# A nanobody against a tetratricopeptide repeat protein

The target is a tetratricopeptide repeat protein from Actinomycetes.

Target sequence: MVGLGLLLDEKDLPEEAKHWIRKAAKKSDSEAMLILAILLRNTGHLEEAEHWLRKAVEQGNTNASVALGLLLQDTERTEEAEHWLRKAADAGNTIAMNNLGALLRETGRAEEAGHWFRLALKAQDSD

Starting nanobody, numbered sequentially: EVQLVESGGGVVQPGGSLRLSCVASRIIVSLHWMAWYRQTPGNQRDWLATIINPDLKVYADSVKGRFTVSRDNAKNTVYLQMNSLRPEDTALYYCRDWNGNYWGQGTLVTVSS

Modelled complex:
Amino acid sequence: MVGLGLLLDEKDLPEEAKHWIRKAAKKSDSEAMLILAILLRNTGHLEEAEHWLRKAVEQGNTNASVALGLLLQDTERTEEAEHWLRKAADAGNTIAMNNLGALLRETGRAEEAGHWFRLALKAQDSD
Amino acid sequence: EVQLVESGGGVVQPGGSLRLSCVASRIIVSLHWMAWYRQTPGNQRDWLATIINPDLKVYADSVKGRFTVSRDNAKNTVYLQMNSLRPEDTALYYCRDWNGNYWGQGTLVTVSS
């Protein structure tokens, strides 16, 4: 039986991931889903990380859209990565703007990359 | 290359306080998710705190209420304020960039009477 979307044996997870699994079991805790997914990504559980990120995105978490984009870049799904980074950047996520800029620069779209980098710097000053 | 340099460790008595610093180069700390970890010999690194943005800071239960993560954008630096220190807080403390998966070299904190 699968709990709230996690298919892993807890004994194989880092200790902090067990904490976040329990918090992510709450339906409205998209931040816990995000933290869990980042920890799963960093321990090589990429399919499980993507699962939790997509759930957090469904709850409107734009930081989860950034994390999903970064995961997709790491797994060479670059066009899909751009989609999620752009969606979060359009919604005003400063980290997404910076990462979208980096992706655009790497794919030869330097002028648009510059646009997003400038927006990211302006947005961080507003924080 | 990204570099994260931790500092501020040292020897302190139980109940004391320390502030750790992590100065970053080649990334802008306000555009990354920055975290603190600690490690004792023979053990895995334990996550302590993450700052995602000024309104979203997350802590491990073991340090919640005693440790505070913050950042200073002008200095491109992340801080860990550690209060009410205990002998079990003795460890090597690491700064981490979650977005780029980069680690610092660590700064040693020793809490002893």

All structures and binding changes here are computed predictions, with none confirmed by measurement.

## The CDR loops and the target's helices

Can Ser30Glu/Leu56Phe be regarded as beneficial for binding?

Result: No, it is predicted to be detrimental. In the starting binder, Ser30 of CDR1 hydrogen-bonds to target Gln124, and Leu56 of CDR2 rests against target Glu31. The mutant cannot be placed reliably, and either the new charge or the bulkier ring could be responsible.

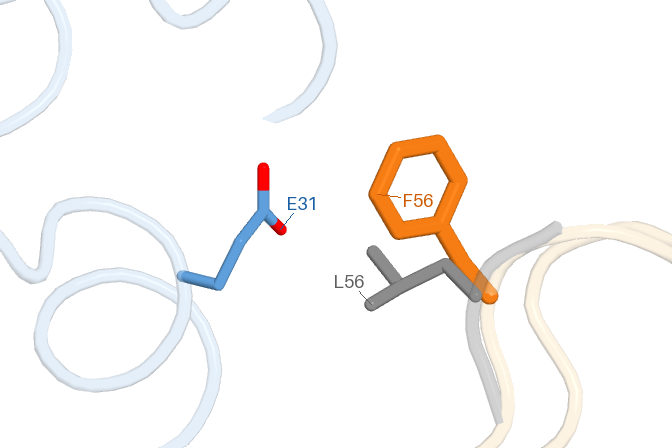
Leu56Phe overlaid on the earlier pose beside target Glu31, with the old side chain gray, the new one orange and target residues blue. Dashes in these pictures mark polar contacts in a single prediction; a bond that most other predictions lack is treated as absent in the text.

What is the call on Arg96Lys: keep, cut or indifferent?

Result: Indifferent; predicted binding is about flat, so arginine stays. In CDR3, Arg96 lies against target Asn42 and hydrogen-bonds to it. The shorter lysine keeps the charge but only grazes Asn42, suggesting that this bond contributes little.

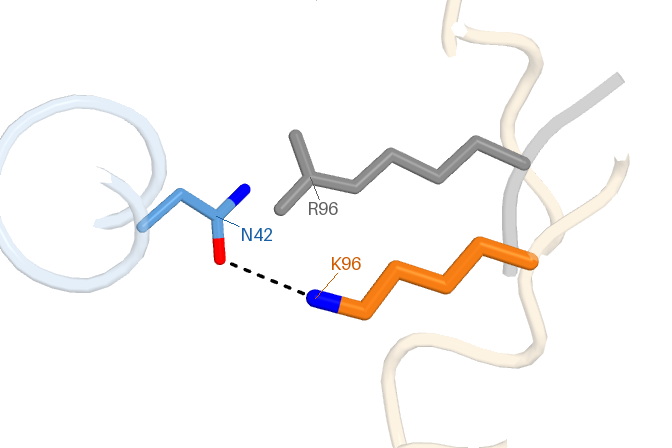
Arg96Lys beside target Asn42.

Does Leu31Asn/Asn99Gln reduce the binder's affinity?

Result: Yes, it reduces predicted affinity. Binder Leu31 nestles against target Thr94, Asn98 and Gln124, while binder Asn99 touches target Leu70. The mutant has no dependable pose. Losing leucine's nonpolar surface is a plausible cause, though this pair does not separate the replacements.

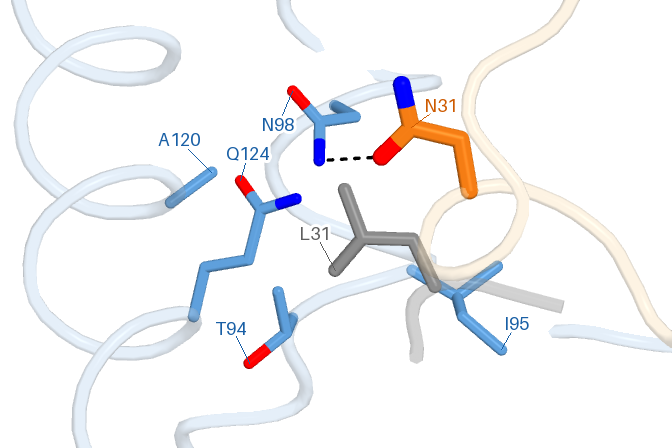
Leu31Asn near target Thr94, Asn98 and Gln124.

What is the net effect of Trp33Ser?

Result: A large net loss in computed binding. The binder's Trp33 covers a mostly hydrophobic patch formed by target Leu34, Ile38, Asn63, Val66, Ala67 and Ile95. Small, polar serine probably leaves that surface uncovered, and no convincing complex emerges.

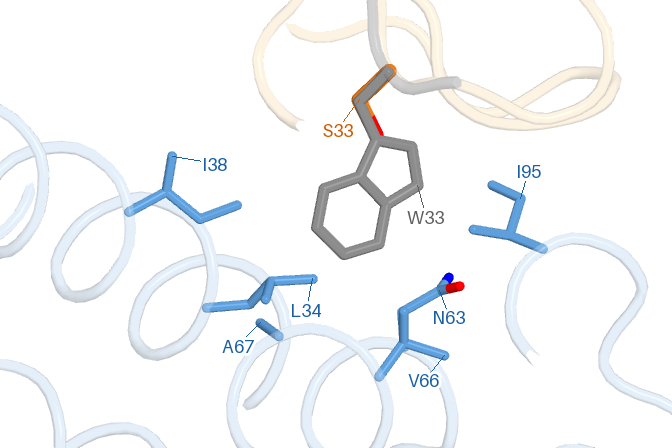
Trp33Ser overlaid on the earlier pose among target Leu34, Ile38, Val66 and Ile95.

Is Trp33Tyr/Ile52His tolerated without loss of affinity?

Result: No, much of the predicted affinity is lost. Binder Ile52 brushes target Leu34, Ile35, Asn63 and Ile95, bordering the patch under Trp33. Both replacements add polarity, which may suit this greasy surface poorly. The mutant's placement is uncertain, and neither replacement can be blamed alone.

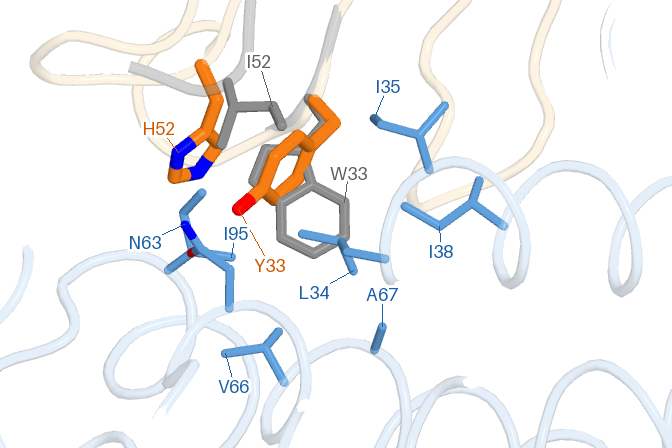
Trp33Tyr/Ile52His overlaid on the earlier pose near target Leu34, Ile35, Val66 and Ile95.

Will Asn99Thr let the binder engage the target more strongly?

Result: No, it is expected to bind about as strongly. The binder's asparagine leans on target Leu70, whereas threonine only skims Leu70 and the target's own Asn99. The lighter contact appears to cost little, but the replacement is not adopted.

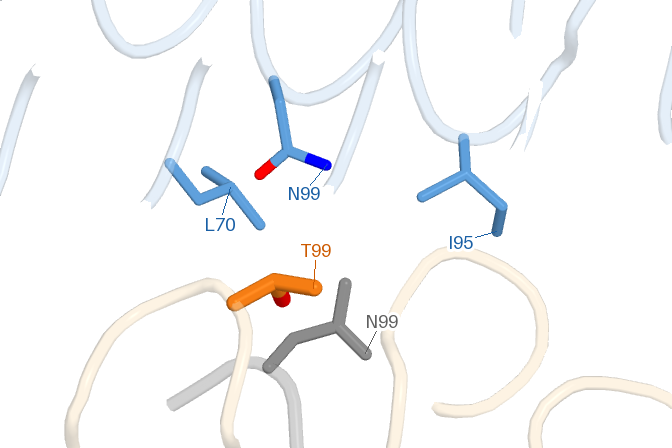
Binder Asn99Thr near target Leu70, Ile95 and Asn99.

Can Val58Glu be considered beneficial?

Result: No, it harms modelled binding. Val58 in CDR2 has no consistent target partner here, and the mutant lacks a reliable pose, so the contacts do not explain the loss.

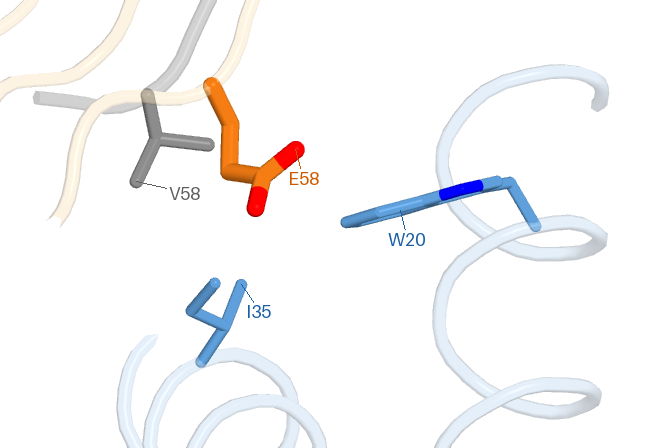
Val58Glu near target Trp20 and Ile35.

Keep, cut or indifferent: which fits Ile52Ser/Leu56Asn?

Result: Cut; predicted binding worsens sharply. These CDR2 residues offer nonpolar surface, Ile52 lightly around target Leu34 and Ile35, and Leu56 against target Glu31. Making both polar probably removes useful packing, and the mutant finds no clear placement. The starting nanobody remains the best design so far.

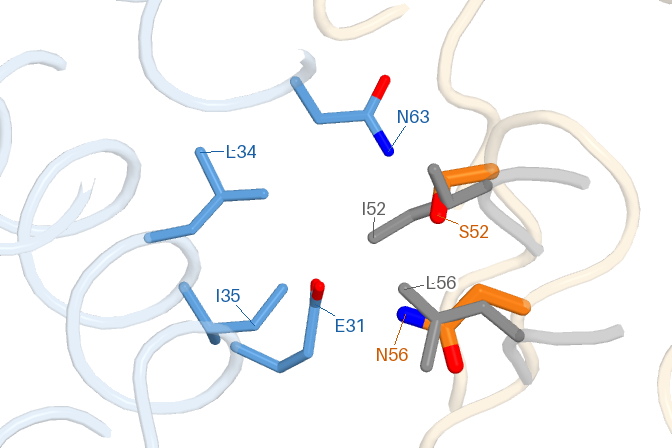
Ile52Ser/Leu56Asn overlaid on the earlier pose near target Glu31, Leu34, Ile35 and Asn63.

## CDR1 and the target's C-terminal region

Does Ser30Arg reduce affinity for the target?

Result: No, it greatly raises predicted affinity. Where serine bonds to target Gln124, arginine hydrogen-bonds to the backbone of target Leu121 and Ala123 and lies against Asp125. A helix's C-terminal end exposes carbonyl oxygens, which likely suit a long, positively charged donor.

The pose also shifts, bringing binder Trp47 against target Leu39 and Asn42, and binder Val58 against target Ile38, so part of the gain may arise there. This mutant becomes the best design so far.

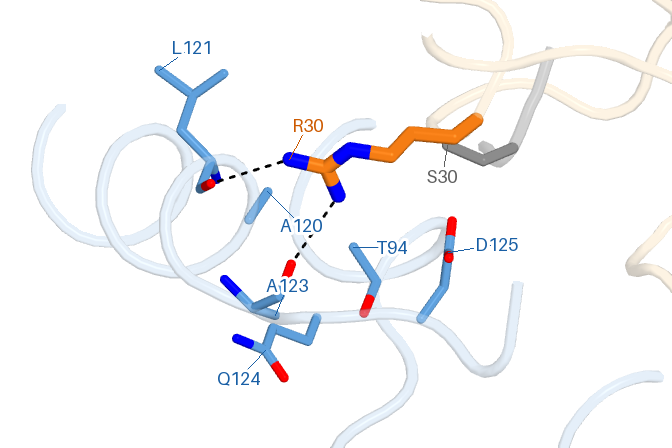
Ser30Arg near target Leu121, Ala123, Gln124 and Asp125.

What is the net effect when this design receives Arg30Asn?

Result: A large net loss in predicted binding. Asparagine can donate hydrogen bonds, but it is neutral and probably too short to reach the backbone of target Leu121 and Ala123 as arginine does. No trustworthy pose is found, and Arg30 stays.

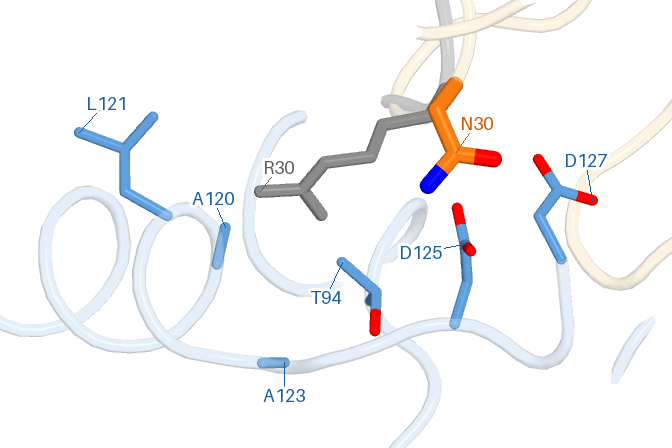
Arg30Asn overlaid on the earlier pose near target Leu121, Ala123 and Asp125.

Is Leu31Arg/Ile52Gln tolerated?

Result: No, computed affinity falls steeply. Binder Leu31 now sits against target Thr94, Asn98 and Ala120, while Ile52 lightly meets target Leu34, Ile38, Asn63 and Ile95. Burying a charge or an amide at these sites may be costly, though the mutant's uncertain pose cannot show which matters.

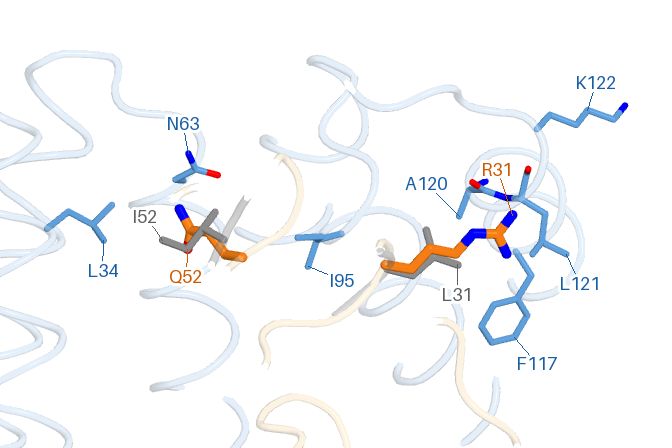
Leu31Arg/Ile52Gln overlaid on the earlier pose near target Leu34, Asn63, Ile95 and Ala120.

Will Leu31Asn alone let the binder engage more strongly?

Result: No, it is predicted to engage far less strongly. Asparagine is close to leucine in size, yet yields no credible complex. This isolated replacement suggests that the niche at target Thr94, Asn98 and Ala120 needs a nonpolar occupant.

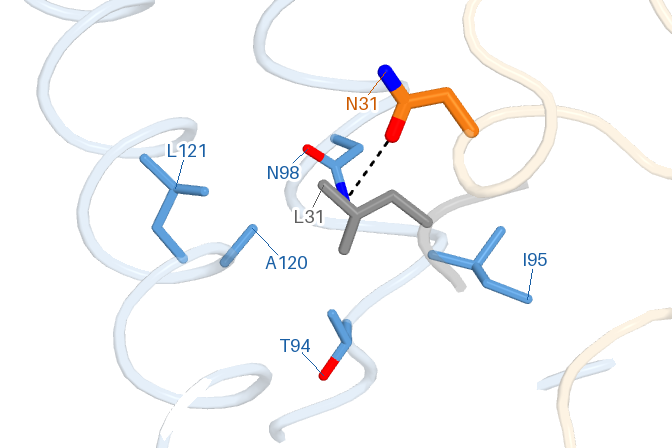
Leu31Asn near target Thr94, Asn98 and Ala120.

## The hydrophobic patch and its surroundings

Can Trp33Phe be regarded as beneficial?

Result: Yes, it benefits predicted binding. Phenylalanine keeps tryptophan's contacts with target Val66, Ala67 and Ile95, gives up Ile38 and Asn63, and adds Leu70. The smaller, wholly nonpolar ring may fit these aliphatic residues more snugly. Phe33 joins Arg30 in the best design so far.

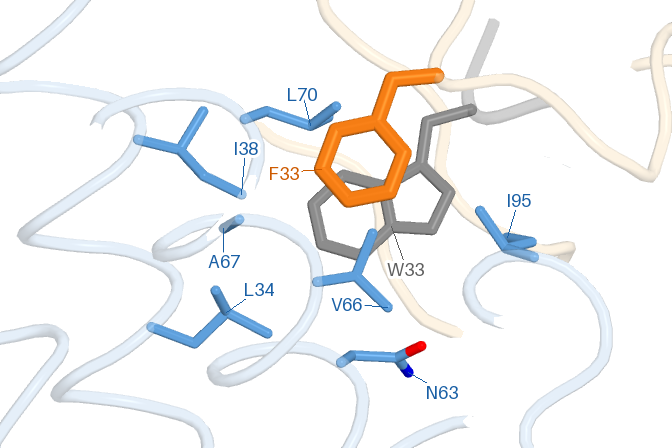
Trp33Phe among target Ile38, Val66, Ala67, Leu70 and Ile95.

What is the call on Pro54Ser/Trp98Tyr: keep, cut or indifferent?

Result: Keep; modelled binding improves. In CDR2, Pro54 has no lasting contact, whereas Ser54 hydrogen-bonds through its backbone to target Asp127, plausibly using the amide hydrogen that proline lacks. In CDR3, Trp98 simply touches target Asn42, while Tyr98, with its hydroxyl, hydrogen-bonds to target Arg41 and Asn42 and rests along Arg41.

Elsewhere, binder Thr50 gains contact with target Ile38, and binder Tyr37 loses its hydrogen bond to target Asn42. Both replacements carry forward, with their separate contributions unknown.

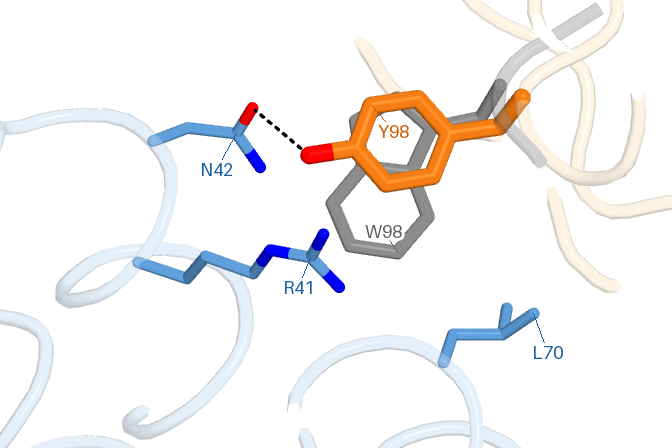
Trp98Tyr near target Arg41, Asn42 and Leu70.

Does Phe33Leu reduce the binder's affinity?

Result: Yes, it lowers expected affinity. Leucine still reaches target Leu70 and Ile95 but loses Val66 and Ala67, apparently covering less of the patch than the ring does. Binder Tyr37 regains its bond to target Asn42, but binder Leu31 loses a backbone hydrogen bond to target Asn98. Phe33 stays.

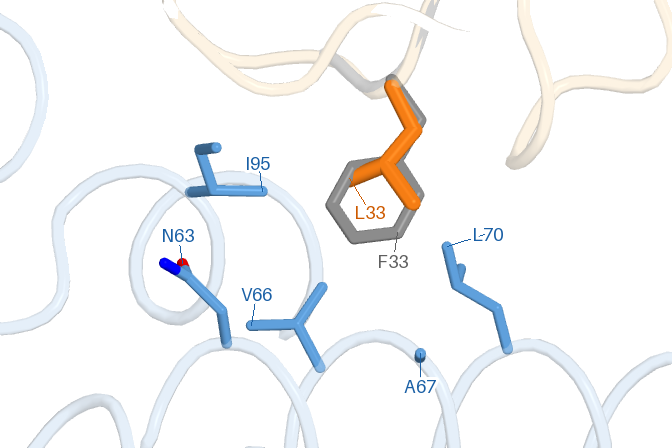
Phe33Leu among target Val66, Ala67, Leu70 and Ile95.

What is the net effect of Leu31Phe on the best design so far?

Result: A large net loss in predicted binding. Leucine fits against target Thr94, Asn98 and Ala120, with its backbone bonded to Asn98, while the mutant cannot be positioned with confidence. The ring is probably too bulky or rigid, implying that shape matters here alongside hydrophobicity.

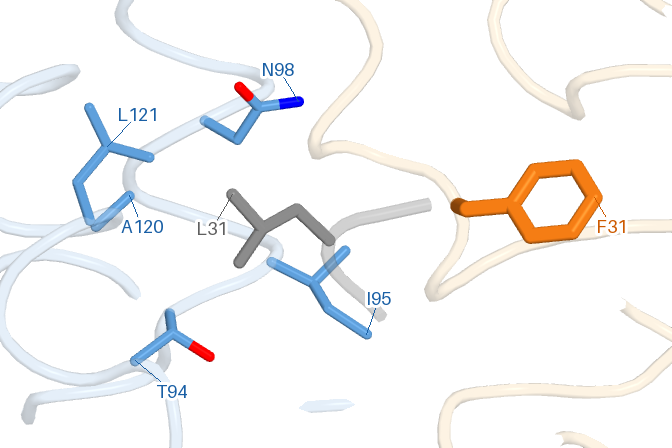
Leu31Phe overlaid on the earlier pose near target Thr94, Asn98 and Ala120.

## What this target wants from a binder

The best design overall carries Ser30Arg/Trp33Phe/Pro54Ser/Trp98Tyr. It has a confidently modelled interface and is predicted to bind far better than the starting nanobody.

Final sequence: EVQLVESGGGVVQPGGSLRLSCVASRIIVRLHFMAWYRQTPGNQRDWLATIINSDLKVYADSVKGRFTVSRDNAKNTVYLQMNSLRPEDTALYYCRDYNGNYWGQGTLVTVSS

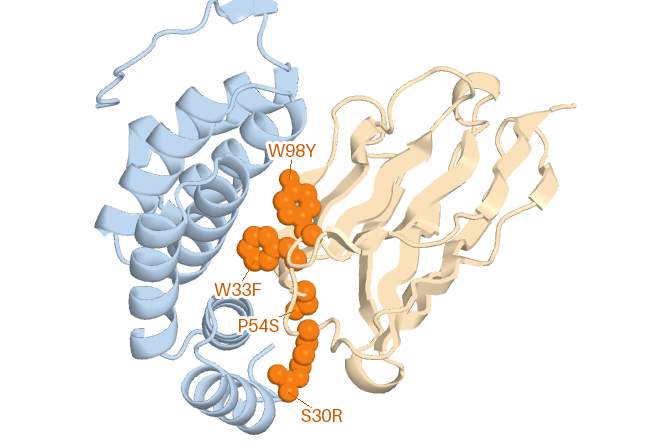
The final complex, with the target pale blue, the binder pale orange and the side chains that differ from the start as orange spheres.

In CDR1, the predictions favor a long, positive donor at position 30 for the target's helix end, leucine at 31 for the niche beside target Asn98, and phenylalanine at 33 over target Val66, Ala67, Leu70 and Ile95. They also favor binder Ser54 and Tyr98 as a pair, bonding to target Asp127, Arg41 and Asn42.

Aliphatic residues appear preferable at binder positions 52, 56 and 58, which end up around target Ile35 and Ile38, although the evidence for 52 and 56 comes only from paired replacements. Positions 96 and 99 tolerate the conservative changes tried in the starting design. The predictions argue against a short side chain at 30, polarity or extra bulk at 31, loss of the ring at 33, and polar or acidic replacements for CDR2's aliphatic residues.